Tuning an antibody interface against YbxF

The target is YbxF, an RNA-binding protein from Geobacillus stearothermophilus. Its site for this antibody consists mainly of an acidic loop, the helix that follows it and a neighboring strand.

Target sequence: MSYEKVLQAGKIVIGTKQTIRALKEGEATEVIVAEDADLPIIEKVTAAANEANVPVTKVDSMKKLGKACKIQVGAAAVAILR

Starting antibody Fv: VH: QVQLQESGPGLVKPSETLSLTCTVSGFSVSSNYWHWVRQAPGKGLEWLGVIFSGGTTNYNTPFTSRLTISVDTSKNQFSLKLSSVTAADTAVYYCARLDDYTFAHWGQGTLVTVSS VL: EIVLTQSPDFQSVTPKEKVTITCRASQSVRSYLHWYQQKPDQSPKLLIKHASTLLSGIPSRFSGSGSGTDFTLTINSLEAEDAATYYCQQRLKLPITFGQGTKLEIK

Folding the sequences together gives this model.
């Protein structure tokens, strides 16, 4: 279900730093975070999303999230852009 | 200064739902990570779950089917519901902020006894 | 799930002696390992964060060391008030886990 949002999104950014930047710049409409990421990463992304009033959706696997983003590595966080 | 205080019934009957509330003062409940931890009499600490800012939750594996953690921002509170309790759920329940960028904060704990 | 195993489970100690408690993680937690003290009928109290950072207000006789999988809490000269149960805790990965505890008593 939540991976489908990434598959169907028109514009995304991939990765913790890019997700936080998109949140701070007001470009993100939703953030997807993987539960098996390191907790400090989850905390940082979640805090940035809350500051920006952007919803956070959790998924269970960095590997699956990376696959949904069509990359060959796992992804801890993804932002869906306007 | 952040303060946490647990409240709720101290006695719950088997098969019913244990319900606790943590009142947060000195900080907004919507801007941090709020945990529940319990400790059975004479036993160690057991992490139950967390609610992140924005409402996302994670529960410890044994509790995924029985545990709900939620936030009430209007009252600056977060809560625990644990369904289908047994005597094994008798414990002191703590609400906590376990943030690695600030001092850890714990409530005083509240004993909940599951007994007929 | 990352399992934390403390040693010893229990130790009876003479005041002024050095006490060493170990915590071993089943996989690396890097430095995301914290130490708590819990006295009877009290909430846990954070002593040391990130393996080695002593919290303000905690006596300097407490220290922590280690990284990765092997961690140590040291009390250099035990005081009577240090009789308590000590827990290590990791927060690198969910679920957050605690060691089983080490109970220190005064001889």
């Amino acid at each position: 279900m939540s991976y489908e949002k990434v598959l169907q999104a028109g514009k995304i950014v991939i990765g913790t730093k890019q997700t936080i930047r998109a949140l701070k710049e007001g470009e993100a409409t939703e953030v997807i975070v993987a539960e098996d990421a390191d907790l400090p990463i989850i905390e940082k992304v979640t805090a940035a999303a809350n500051e920006a009033n952007v919803p956070v959706t959790k998924v269970d696997s960095m590997k699956k999230l990376g696959k949904a983003c069509k990359i060959q590595v796992g992804a801890a966080a993804v932002a869906i852009l306007r | 200064q952040v303060q946490l205080q647990e409240s709720g019934p101290g006695l719950v009957k088997p098969s019913e739902t244990l319900s606790l509330t943590c009142t947060v003062s000195g900080f907004s409940v919507s801007s941090n990570y709020w945990h529940w931890v319990r400790q059975a009499p004479g036993k160690g600490l057991e992490w139950l779950g967390v609610i992140f800012s924005g409402g996302t939750t994670n529960y410890n594996t044994p509790f995924t089917s029985r545990l709900t953690i939620s936030v009430d921002t209007s009252k600056n509170q977060f809560s625990l519901k644990l369904s289908s309790v047994t005597a094994a759920d008798t414990a002191v329940y703590y609400c906590a902020r376990l943030d690695d960028y600030t001092f850890a904060h714990w409530g005083q704990g509240t004993l909940v006894t599951v007994s007929s | 799930e990352i399992v934390l195993t403390q040693s010893p489970d229990f130790q009876s100690v003479t005041p002024k002696e050095k006490v060493t408690i170990t915590c071993r993680a089943s996989q690396s937690v890097r430095s995301y390992l914290h130490w708590y003290q819990q006295k009877p009928d009290q909430s846990p109290k954070l002593l040391i964060k990130h393996a080695s950072t002593l919290l303000s207000g905690i006596p300097s006789r407490f220290s922590g060391s280690g990284s990765g999988t092997d961690f140590t809490l040291t009390i250099n000269s035990l005081e009577a008030e240090d009789a308590a149960t000590y827990y290590c805790q990791q927060r690198l990965k969910l679920p957050i886990t605690f060691g089983q505890g080490t109970k220190l008593e005064i001889k």

The prefixes H: and L: mark the binder's heavy and light chains, each numbered sequentially, and target residues have no prefix. The target's loop carries E35, D36 and D38, its helix runs from L39 through N50, and its strand holds V56 and K58. All structures and effects on binding here are computed predictions, with no laboratory measurement behind them. Each mutant is compared with the parent, the best design so far.

We begin with L:Y32V in CDR-L1, where the tyrosine lies against P40. The mutant ranks far lower than the parent and cannot be placed reliably on the target. Aromatic rings stack well on proline, and valine is probably too short to supply that surface.

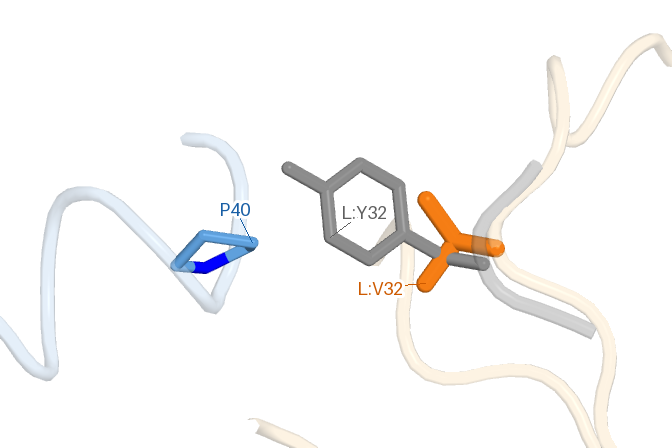
L:Y32V near P40, laid onto the parent's pose, with the old side chain gray, the new one orange and the target blue. Only one of the repeated predictions is pictured each time, with dashes for its possible hydrogen bonds; the description keeps to bonds found in a majority of the models.

L:R91W replaces a CDR-L3 arginine that touches L39 and forms a salt bridge with E43. The predicted effect is strongly negative, and no dependable complex emerges. The bulky indole may crowd L39, and the edit also removes this parent's only positive partner for E43.

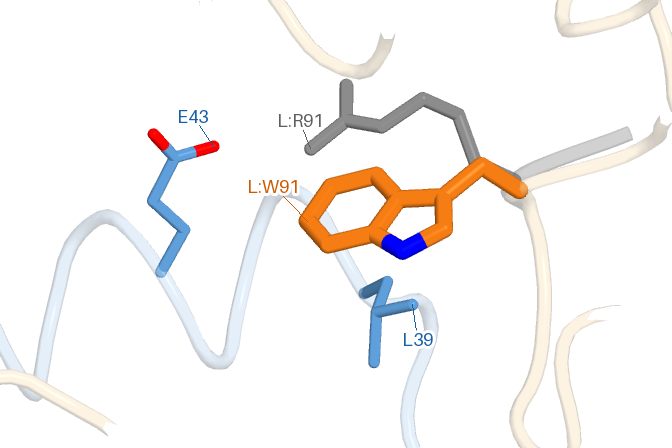
L:R91W beside target residues L39 and E43.

In CDR-L1, L:R30Y changes an arginine that pairs with D38. This mutant is predicted to bind much more weakly, and its placement is uncertain. Tyrosine can donate a hydrogen bond, but the acidic loop likely favors a full positive charge.

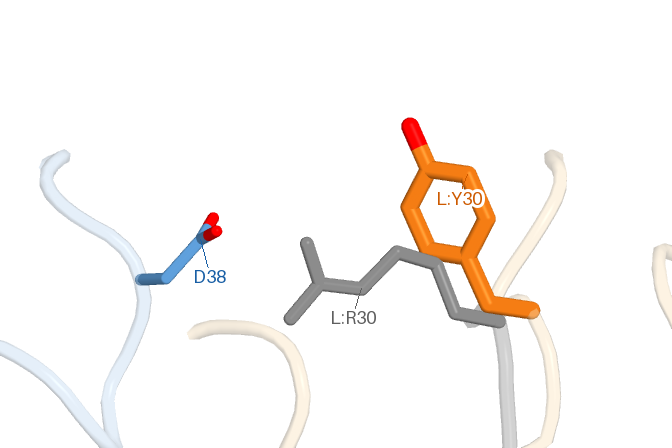
L:R30Y with target D38, overlaid on the parent's pose.

H:F52I + L:R91N alters both chains. The CDR-H2 phenylalanine covers L39, I42 and T46, while the arginine contacts L39 and E43. The result is a far poorer predicted binder with no well-defined orientation on the target. Losing the ring, the salt bridge or both could be responsible, and the pair does not tell us which.

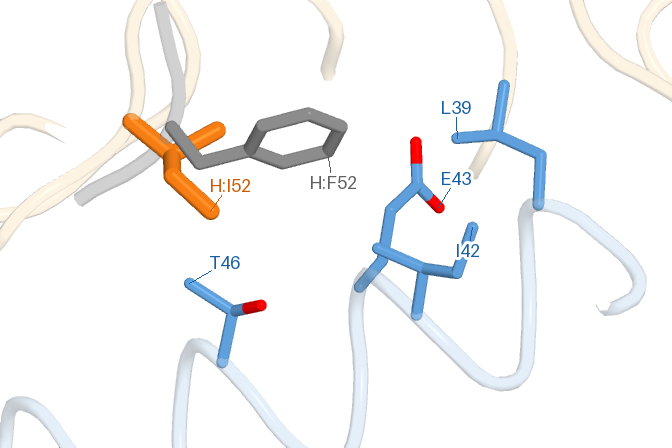
H:F52I among target L39, I42, E43 and T46, overlaid on the parent's pose.

L:K93H exchanges a CDR-L3 lysine that hydrogen-bonds to the D36 backbone and lies along D38, forming a salt bridge with it. The edit is predicted to diminish binding greatly, and the resulting geometry is too uncertain to read. Histidine is shorter and mostly neutral, so it probably lacks both the reach and the charge to hold the loop.

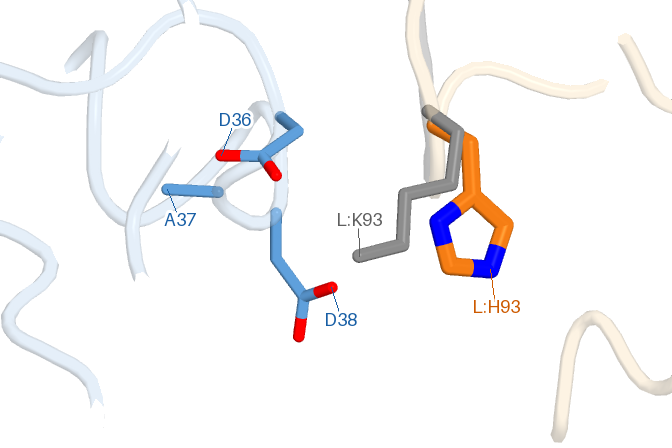
L:K93H with target D36, A37 and D38, overlaid on the parent's pose.

H:T57E changes a CDR-H2 threonine whose backbone hydrogen-bonds to K58. The mutant ranks lower. That bond survives, but H:F52 loses L39, and H:S30 and H:S53 both lose N50. Glutamate gains no salt bridge with K58 and seems instead to shift how the heavy chain sits.

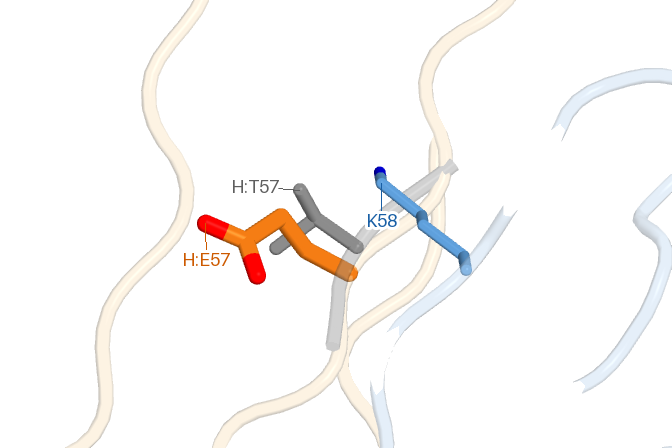
H:T57E next to target K58.

Still working from the starting design, we come to H:N58I + H:L98R. The CDR-H2 asparagine hydrogen-bonds to E35, and the CDR-H3 leucine has no consistent contact with the target. The predicted effect is positive, and this mutant becomes the parent. H:I58 now rests against E35, and H:R98 lies along E43 and makes a salt bridge with it. The contacts of H:S30 and H:S53 with N50 disappear, as does that of H:T56 with K58, so these appear dispensable. The new charge pair and the nonpolar packing are both plausible gains, but neither edit can be credited alone.

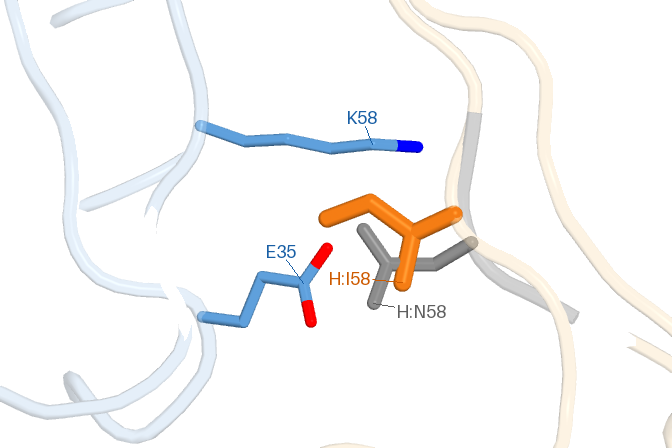
H:N58I with target E35 and K58.

H:T56E replaces a CDR-H2 threonine that now only grazes V56 and K58. Binding is predicted to be much weaker. Glutamate makes equally faint contact, while H:S53 gains a hydrogen bond to N50 and H:I58 reaches target K58. These contacts do not explain the drop, though placing a charge at the interface without a firm partner may be costly.

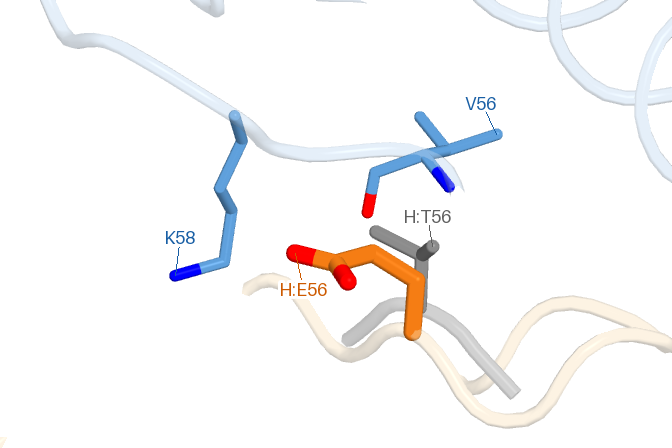
H:T56E near target V56 and K58.

H:I58K puts lysine in place of the isoleucine resting on E35. It ranks far lower, with no trustworthy arrangement of the complex. A nearby acid does not guarantee a salt bridge. Lysine may pack less well here, and the target's own K58 could repel it.

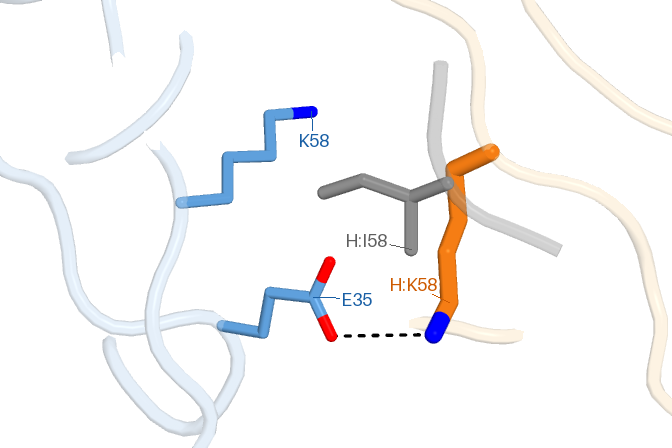
H:I58K alongside target E35 and K58.

L:R91T returns to the light-chain arginine that touches L39 and pairs with E43. This edit is predicted to boost binding and is carried forward. Threonine only brushes L39, so new contacts do not account for the gain. Context may matter: tryptophan and asparagine were tried before H:R98 offered E43 another partner. With that partner present, a small residue may relieve crowding or repulsion between two arginines.

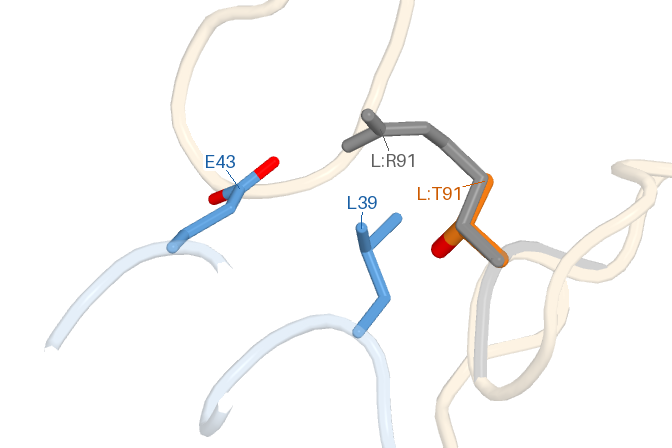
L:R91T with target L39 and E43.

On this new parent, H:I58K is tried again, replacing the same contact with E35. It is once more a much poorer predicted binder. Lysine hardly reaches E35, and H:F52 comes away from L39, I42 and E43, although H:Y101 gains contact with L39 and a hydrogen bond to E43. Lysine at this position seems to unsettle the packing of CDR-H2 without earning a charge pair in return.

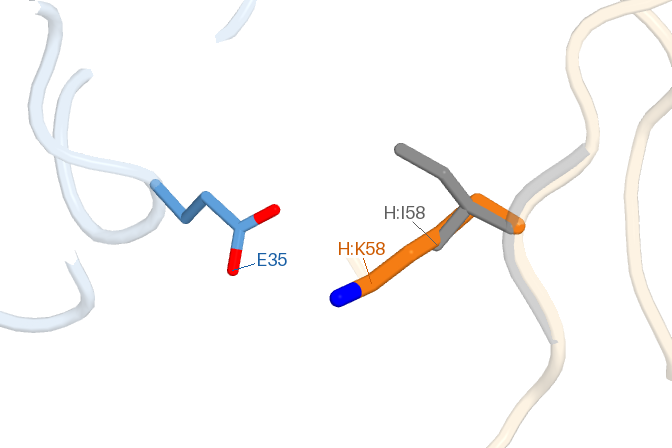
H:I58K and target E35, with the parent laid onto the mutant's pose.

H:Y101R changes a CDR-H3 tyrosine that sits against P40 and E43. The predicted effect is about neutral, so the parent stays. Arginine keeps the P40 contact and forms a salt bridge with E43, and H:I58 picks up I42. Since H:R98 already pairs with E43, another positive charge may do no more than make up for the lost ring.

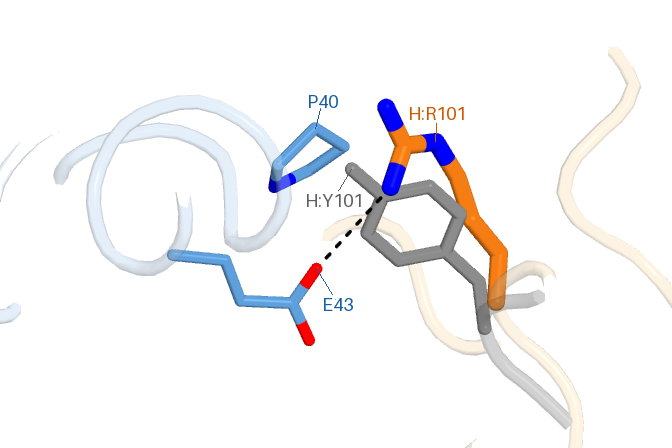
H:Y101R beside target P40 and E43.

In CDR-H1, H:Y33D replaces a tyrosine that leans on E43 and hydrogen-bonds to its backbone. The mutant is predicted to bind more tightly and becomes the parent. Aspartate sits close to the like charge of E43, which should be unfavorable, so the local contacts do not explain the result. Elsewhere H:I58 gains contact with I42. Removing the large ring may let the heavy chain settle better, with H:R98 perhaps tempering the repulsion.

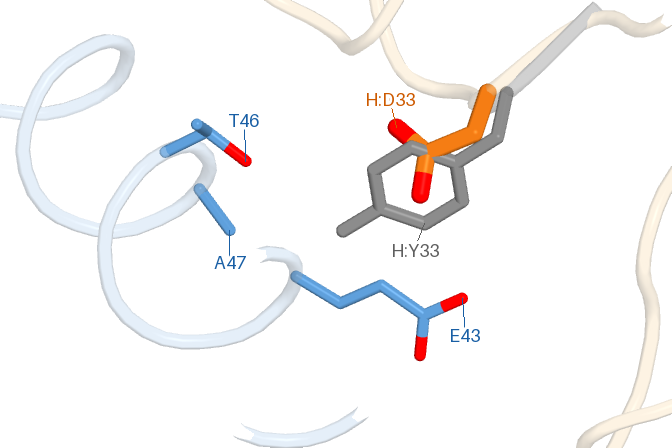
H:Y33D with target E43, T46 and A47.

L:T91Q lengthens a side chain that only skims L39 and P40. It ranks about level with the parent and is not kept. Glutamine touches the same residues just as lightly, while H:S30 and H:S53 regain their contacts with N50. In this background the position appears to accept either neutral polar residue, and the N50 contacts seem to add little.

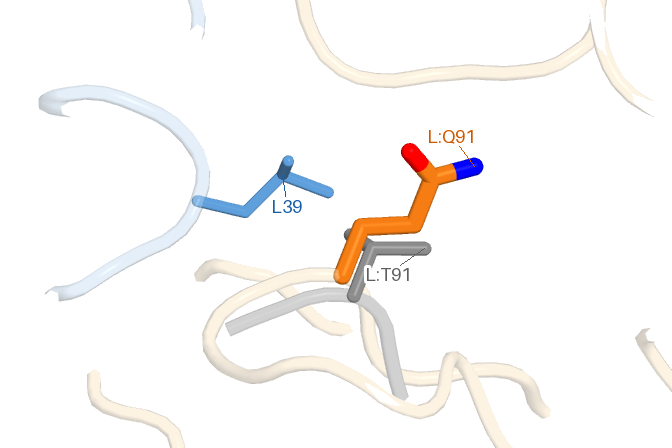
L:T91Q near target L39.

H:G54E adds a side chain to a CDR-H2 glycine in marginal contact with N50. The predicted effect is negative. Glutamate lies against T46, N50 and V56, and H:T56 regains K58, but H:I58 loses I42. Added contact need not help: the loop may depend on glycine's flexibility, or the carboxylate may be partly buried without a countercharge.

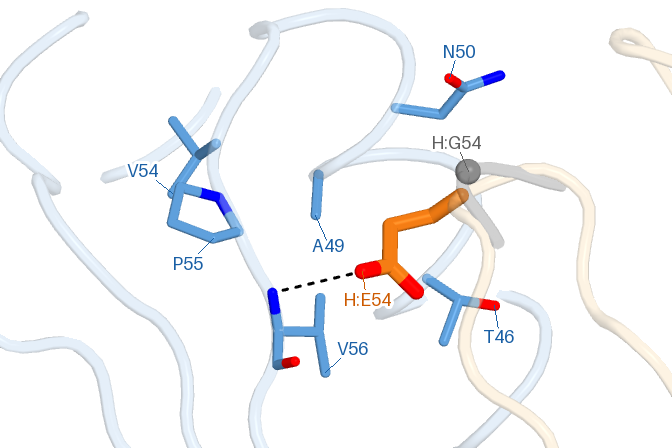
H:G54E among target residues including T46, N50 and V56.

H:F52L + H:T56K changes the phenylalanine spanning L39, I42, E43 and T46, together with a threonine at the fringe of T46 and V56. The pair is predicted to diminish binding sharply. Leucine retains only T46, lysine hydrogen-bonds to the V56 backbone, and H:I58 loses I42. Reduced coverage of the helix is a likely cause, though the lysine may share the blame.

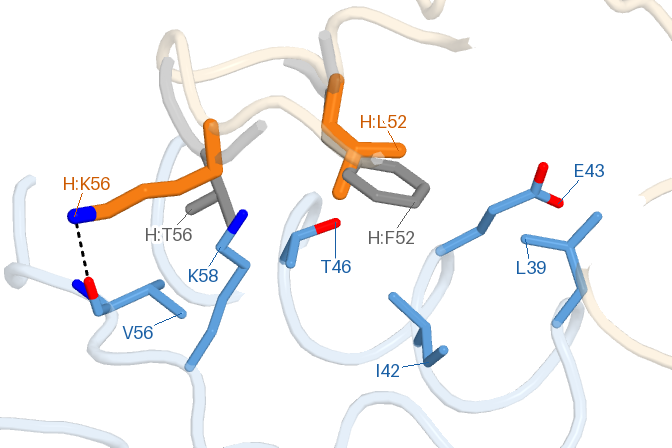
H:F52L + H:T56K with target L39, I42, E43, T46, V56 and K58.

H:R98H replaces the arginine that lies along E43 and forms a salt bridge with it. Predicted binding is essentially unchanged, and the parent keeps its arginine. Histidine scarcely contacts E43, which suggests that the salt bridge is not essential in this background. It also cautions against crediting the earlier double edit's gain to that bridge alone.

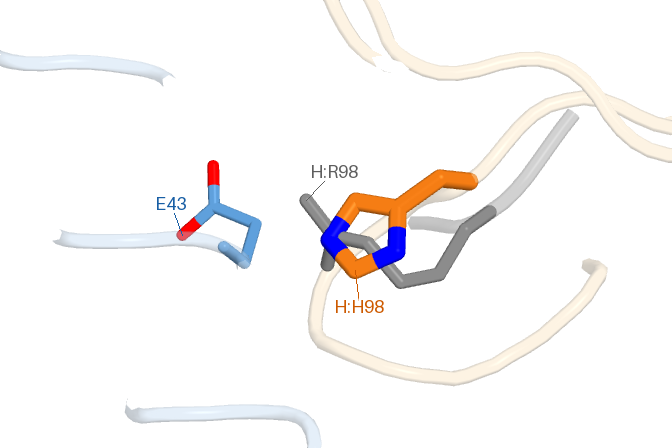
H:R98H next to target E43.

The best design overall is H:Y33D + H:N58I + H:L98R + L:R91T. It ranks far higher than the start, and its interface is predicted with confidence.

Final sequence: VH: QVQLQESGPGLVKPSETLSLTCTVSGFSVSSNDWHWVRQAPGKGLEWLGVIFSGGTTIYNTPFTSRLTISVDTSKNQFSLKLSSVTAADTAVYYCARRDDYTFAHWGQGTLVTVSS VL: EIVLTQSPDFQSVTPKEKVTITCRASQSVRSYLHWYQQKPDQSPKLLIKHASTLLSGIPSRFSGSGSGTDFTLTINSLEAEDAATYYCQQTLKLPITFGQGTKLEIK

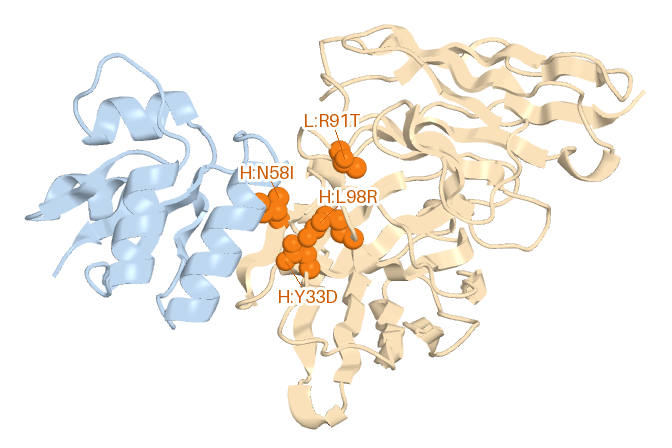
The whole final complex, with the target pale blue, the binder pale orange and the side chains that differ from the start as orange spheres.

Against YbxF, the predictions favor long, positive side chains at L:R30 and L:K93 to meet D38 in the acidic loop. On the helix they favor an aromatic ring at L:Y32 against P40. The best design also surrounds L39 with nonpolar L:L94 and L:I96 and a backbone hydrogen bond from L:L92, although these were never varied. The broad ring of H:F52 appears worth keeping, but it was only replaced alongside other edits. Nonpolar H:I58 suits the surface at E35 and I42 far better than lysine does.

Around E43 the predictions are more permissive. They favor aspartate over tyrosine at H:33, accept arginine or histidine at H:98, and prefer threonine or glutamine at L:91 once H:R98 is present. They disfavor tryptophan at L:91 in the starting background, glutamate at H:54, H:56 or H:57, and any of the tested edits that give up the ring on P40 or a positive charge on D38.